# Building a Binder Against a HIT Domain: Strand Pairing, Greasy Contacts and Charge

A run of alternating histidines is the most distinctive feature of this site, and the histidine triad gives HIT domains their name. The target is a HIT domain-containing protein from the Patescibacteria group.

Target sequence: MKGNEGHPLVVPIKHFENLYELPDEYGHRIFEVSKKAAIAMKEARQCDGVTVLQNNEPAGDQHAFHYHLHLVPRFVGDHFSEELWKAQKSNPEDRVDYALALRSKLSA

The target's H66, H68 and H70 lie beside a strand running from P8 to P12. Two helices flank that strand: one presents R29 and V33, the other R95, A99, L100 and R103. The site therefore mixes greasy patches with positive charge.

The binder is a minibinder of 73 residues.

Starting design: RSLADEYDLTVRAGEFKGHTIVPIVLAPKNQLPVLVIFFEGDGLFDFINENASAEKLREALAKMPEITEETRR

One binder strand, around L35 to F39, pairs backbone to backbone with the target's L9 and V11. Binder F38 covers the target's P8, R95, Y98, A99 and L102. Binder F45 and N49, on a helix, reach the target's H63 and A64, while binder R72 forms a salt bridge with the target's D97.

All structures and binding effects described here are computed predictions, not laboratory measurements.

## E69Q

Binder E69 sits in a loop near the end of the chain, lightly touching the target's L100 and R103. The mutation keeps a similar size but removes the negative charge.

This candidate is expected to be a stronger binder than the starting design, so Q69 is carried forward. Yet Q69 keeps only a light contact with L100, and losing a negative charge near R103 would not obviously help. The contacts leave the gain unexplained.

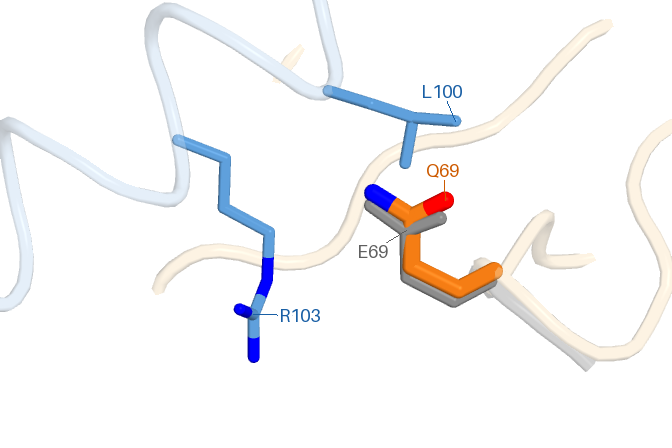
Close-up of E69Q, with the old side chain in gray, the new one in orange and the target's L100 and R103 in blue. The close-ups each come from a single predicted structure, whose polar contacts are dashed; some don't hold up in repeat predictions, and the text doesn't count them.

## I48L

Binder I48, on the first helix, rests against the target's A64 and H66. Leucine has the same number of carbons, branched differently.

The candidate is expected to bind about as well as the best design so far, which keeps I48. L48 stays on A64 and trades H66 for H68, while binder E40 gains a salt bridge with the target's R95. One greasy side chain replacing another probably explains the small effect.

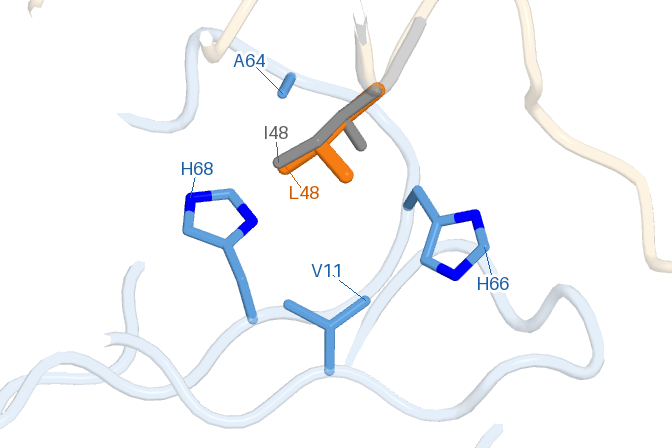
Close-up of I48L, with the target's V11, A64, H66 and H68.

## V34A + I48L

Here I48L returns alongside a second mutation. Binder V34, in the loop before the pairing strand, touches the target's P12 and V33; I48 again contacts A64 and H66.

The candidate is expected to be a far stronger binder, and both mutations are carried forward. The binder shifts: A34 now pairs through its backbone with the target's I13, a role P33 held before, and F39 takes over the greasy patch F38 used to cover. The side chain of binder S2 gains hydrogen bonds to the backbone of L106 and S107, although Q31 loses R29. L48 still touches A64. Since I48L alone changes little, the gain appears to need V34A, by itself or with L48; alanine's small size may permit the shift.

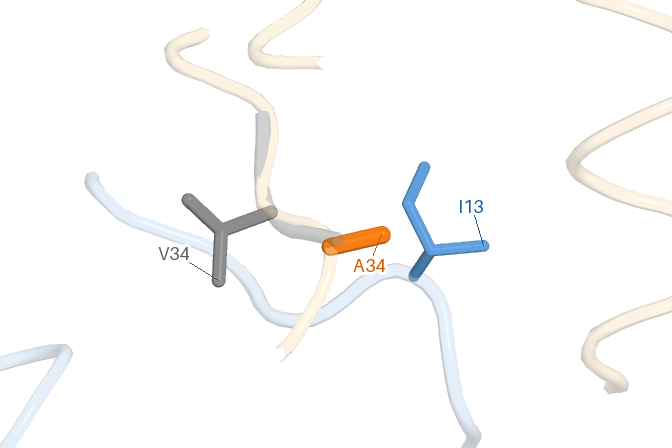
Close-up of V34A, with the old binder laid onto the new pose and the target's I13 shown.

## L26P + Q31N

Binder L26, on a strand, lies against the target's V33. Binder Q31, in a loop, only grazes E25.

This candidate is expected to be a weaker binder, so L26 and Q31 stay. P26 has no steady contact with the target, N31 still grazes E25, and S2 loses its bond to S107. Losing the greasy contact with V33 is a likely contributor, but the two mutations are not separated.

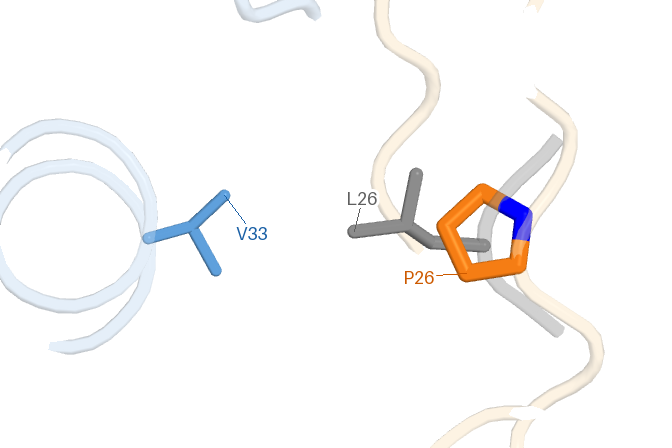
Close-up of L26P, with the target's V33.

## F38L

Binder F38 now pairs through its backbone with the target's L9 and lays its ring on V11. Leucine is smaller and not aromatic.

Predicted binding is essentially unchanged, and F38 stays. L38 keeps both the pairing and the V11 contact, which suggests that a greasy side chain is enough here without a ring.

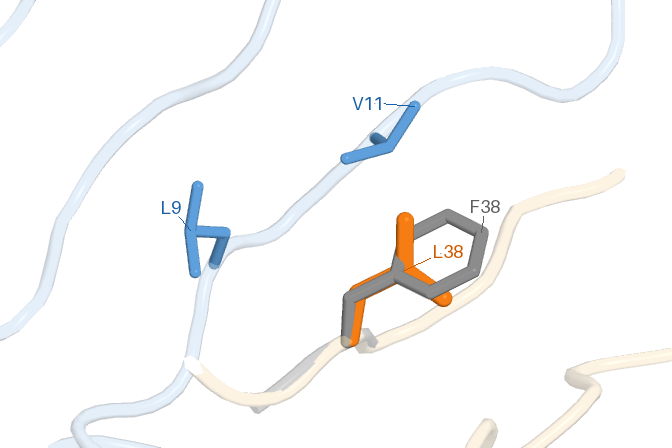
Close-up of F38L, with the target's L9 and V11.

## R72H

Near the end of the chain, binder R72 forms a salt bridge with the target's D97, hydrogen-bonds to the backbone of E93 and lies along V96 and L100.

The candidate is expected to be neither a stronger nor a weaker binder; R72 stays. H72 keeps V96 and L100 and hydrogen-bonds to D97, but gives up E93. The polar link to D97 that survives may be what offsets the loss.

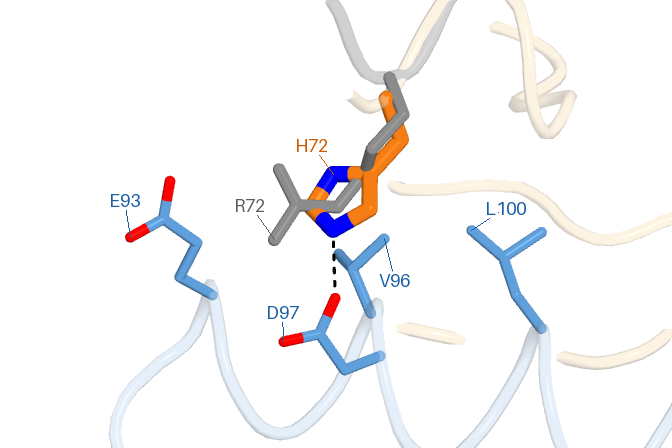
Close-up of R72H, with the target's E93, V96, D97 and L100.

## I67L

Binder I67, in a loop, touches the target's L100.

Swapping it for leucine is predicted to leave binding about level, so I67 remains. L67 turns to V96 instead, and the neighboring R72 loses its contacts with E93 and V96. A similar greasy contact probably makes up for part of that.

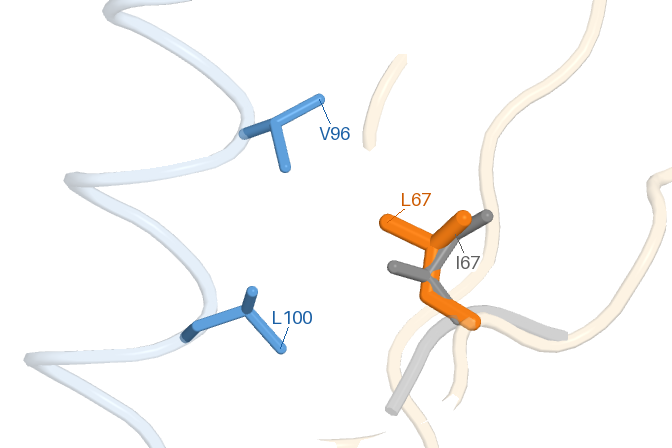
Close-up of I67L, with the target's V96 and L100.

## L35F

Binder L35 fills a pocket formed by the target's P12, R29, I30 and V33. Phenylalanine brings a larger, flat ring.

No clear change in binding is expected, and L35 stays in the best design so far. F35 keeps P12, R29 and I30 but exchanges V33 for Y26. S2, L26 and P33 each lose a contact, which may offset whatever the larger surface adds.

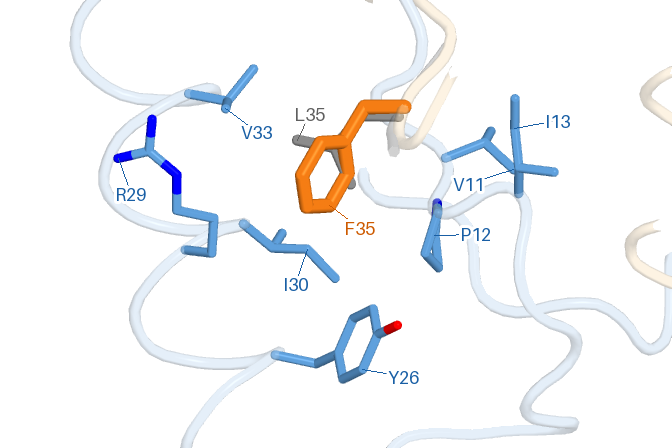
Close-up of L35F, with the target's V11, P12, I13, Y26, R29, I30 and V33.

## F39L

Binder F39 spreads over the target's G6, P8, R95, Y98, A99 and L102, one of the broadest contacts in the interface.

Even so, the candidate is expected to bind about equally well; F39 is kept. L39 holds P8, R95, Y98 and A99 but no longer reaches G6 or L102. Enough greasy contact probably survives the loss of the ring.

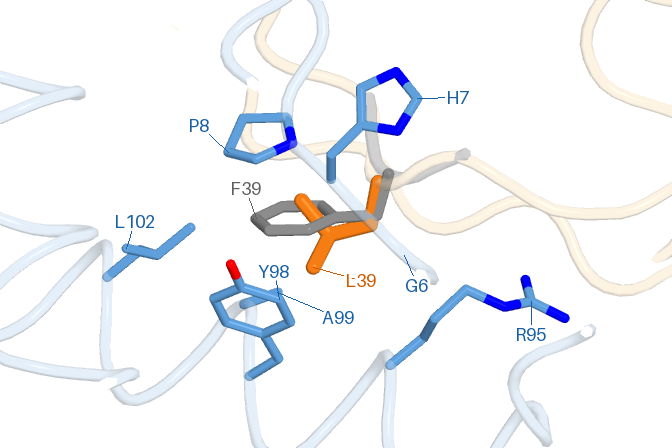
Close-up of F39L, with the target's G6, H7, P8, R95, Y98, A99 and L102.

## R1Q + A52G

Binder R1 hydrogen-bonds to the target's K36 through its backbone. Binder A52, in a loop, touches H15.

Together these mutations are predicted to make little difference, and neither is carried forward. Q1 keeps the K36 bond, as a backbone contact can when the side chain changes. G52 only brushes H15 and H66, and P33 loses E25, Y26 and R29.

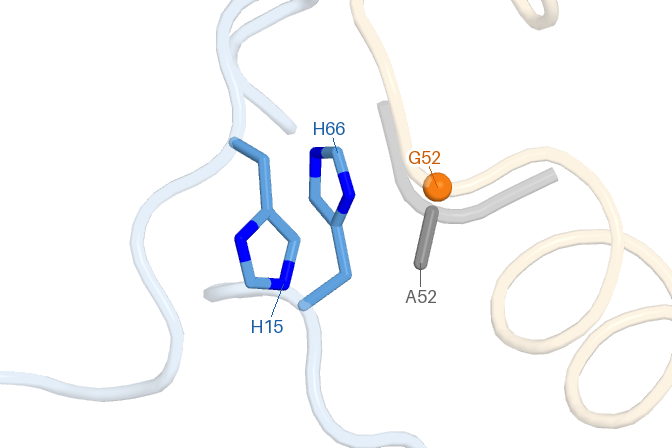
Close-up of A52G, with the target's H15 and H66.

## A34D

Binder A34 pairs through its backbone with the target's I13 and also rests its side chain there. Aspartate adds a negative charge close to R29.

Predicted affinity stays about the same, leaving A34 in place. D34 keeps the backbone pairing and gains a salt bridge with R29, but binder E6 loses its own salt bridge with that arginine. One charge pair seems simply to replace another.

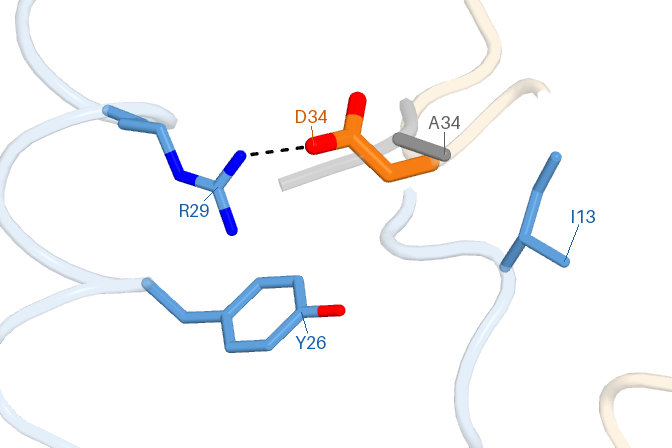
Close-up of A34D, with the target's I13, Y26 and R29.

## A34Y + G41P

The same A34 becomes a large aromatic residue, while binder G41, which lightly touches the target's S90 and R95, becomes proline.

The pair is expected to match the best design so far without surpassing it, so both original residues stay. Y34 keeps the I13 pairing, lies against Y26 and R29, and hydrogen-bonds to R29. P41 shifts to light contact with H7 and L9. Losses at S2, V11 and P33 may cancel the new contacts.

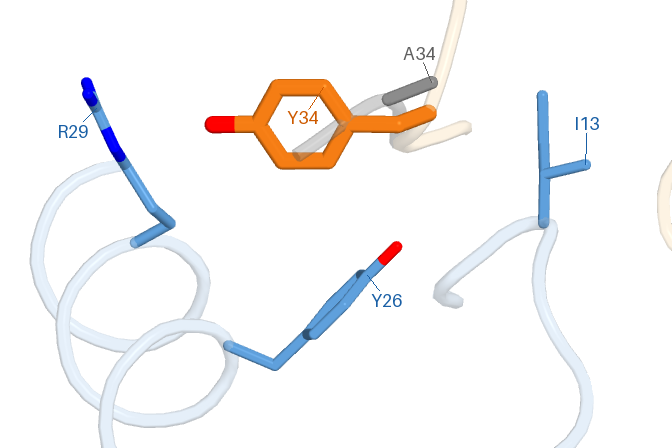
Close-up of A34Y, with the target's I13, Y26 and R29.

## L35Y

Position 35 takes another ring, this time with a hydroxyl. L35 still touches the target's P12, R29, I30 and V33.

The candidate is expected to be about as strong a binder, and L35 remains. Y35 reaches Y26 in place of V33, just as F35 does, and makes no recorded hydrogen bond. S2 and P33 again lose contacts, a plausible counterweight.

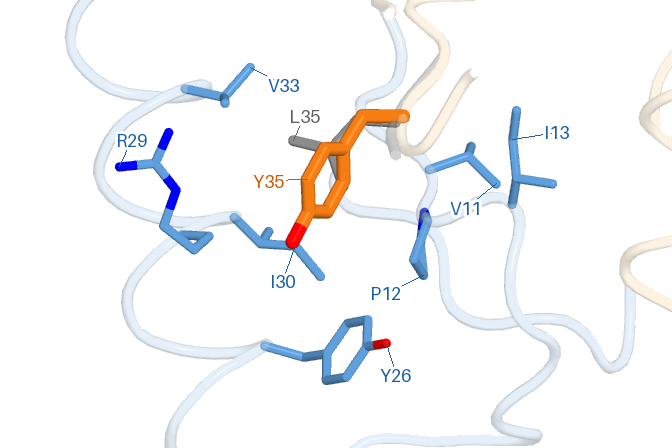
Close-up of L35Y, with the target's V11, P12, I13, Y26, R29, I30 and V33.

## F39N

Now the broad greasy contact of F39 gives way to a small polar side chain.

Binding is predicted to hold roughly steady, though F39 stays. N39 keeps only R95 and A99 from the old patch, but its side chain hydrogen-bonds to the backbone of G6. That polar bond may partly repay the lost greasy contact.

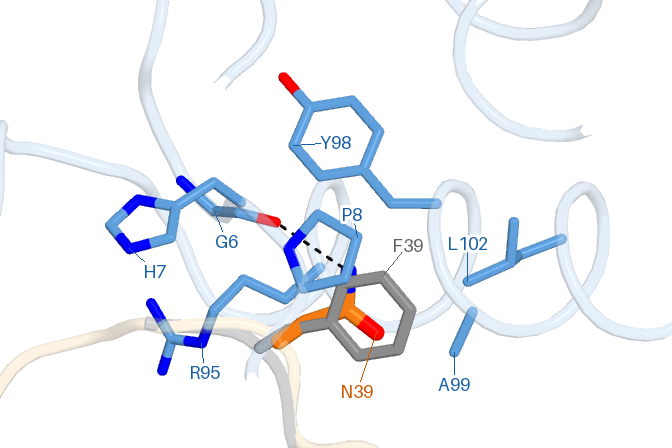
Close-up of F39N, with the target's G6, H7, P8, R95, Y98, A99 and L102.

## L57Y

Binder L57, on the second helix, touches the target's I13.

With tyrosine, the candidate is expected to perform on a par with the best design so far, which keeps L57. Y57 holds I13 and adds H66, as its greater size allows. Meanwhile V36 loses V11 and A52 loses H15, so the gain is probably balanced.

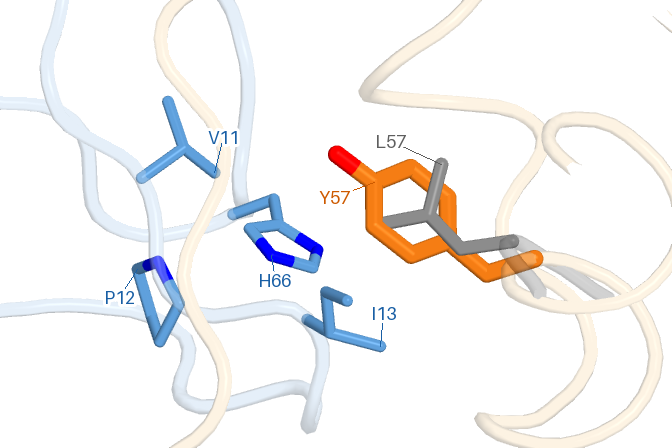
Close-up of L57Y, with the target's V11, P12, I13 and H66.

## V11I

Binder V11, on the first strand, contacts the target's A99, L100 and R103. Isoleucine adds one carbon.

No meaningful shift in binding is expected, and V11 stays. I11 touches the same three residues, so the extra carbon seems to add little; nearby, I67 loses L100 and R72 loses its bond to E93.

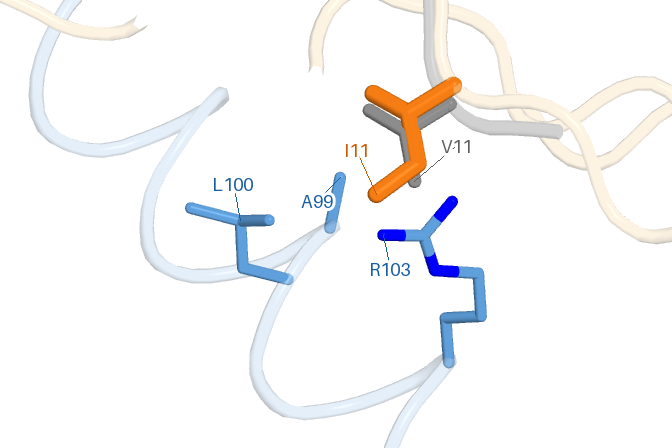
Close-up of V11I, with the target's A99, L100 and R103.

## The Final Design

The overall best is the design carrying E69Q, V34A and I48L. It is expected to be a far stronger binder than the starting design.

Final sequence: RSLADEYDLTVRAGEFKGHTIVPIVLAPKNQLPALVIFFEGDGLFDFLNENASAEKLREALAKMPEITQETRR

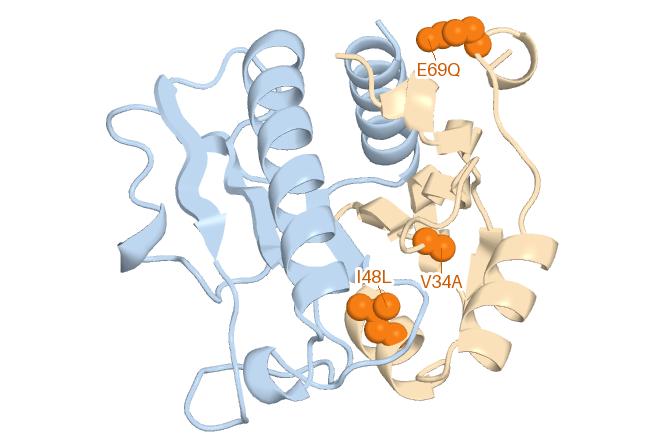
The whole complex, with the target in pale blue, the binder in pale orange and the side chains that differ from the start as orange spheres.

## What This Target Wants from a Binder

The predictions favor a binder strand that pairs with the target's strand from H7 to I13. In the final design, A34, V36, F38 and E40 carry that backbone pairing. Alanine at 34 accompanies the large gain, though L48 arrives with it; aspartate, or tyrosine combined with G41P, then holds level.

Around the strand, the target suits greasy side chains. Positions 11, 38, 48 and 67 accept similar greasy replacements, while 35 and 57 also accept aromatic ones. Position 39 covers the widest patch, yet leucine and even asparagine are tolerated there, so its ring is not essential.

At 72, a side chain able to make a polar link to the target's D97 fits, whether arginine or histidine. At 69, neutral glutamine is favored over glutamate, for reasons the contacts do not show.

The clearest caution is proline at 26, which loses the contact with the target's V33, although Q31N shares that setback. More broadly, a new contact is worth little if it costs others: larger side chains at 34, 35 and 57 add neighbors without any predicted gain.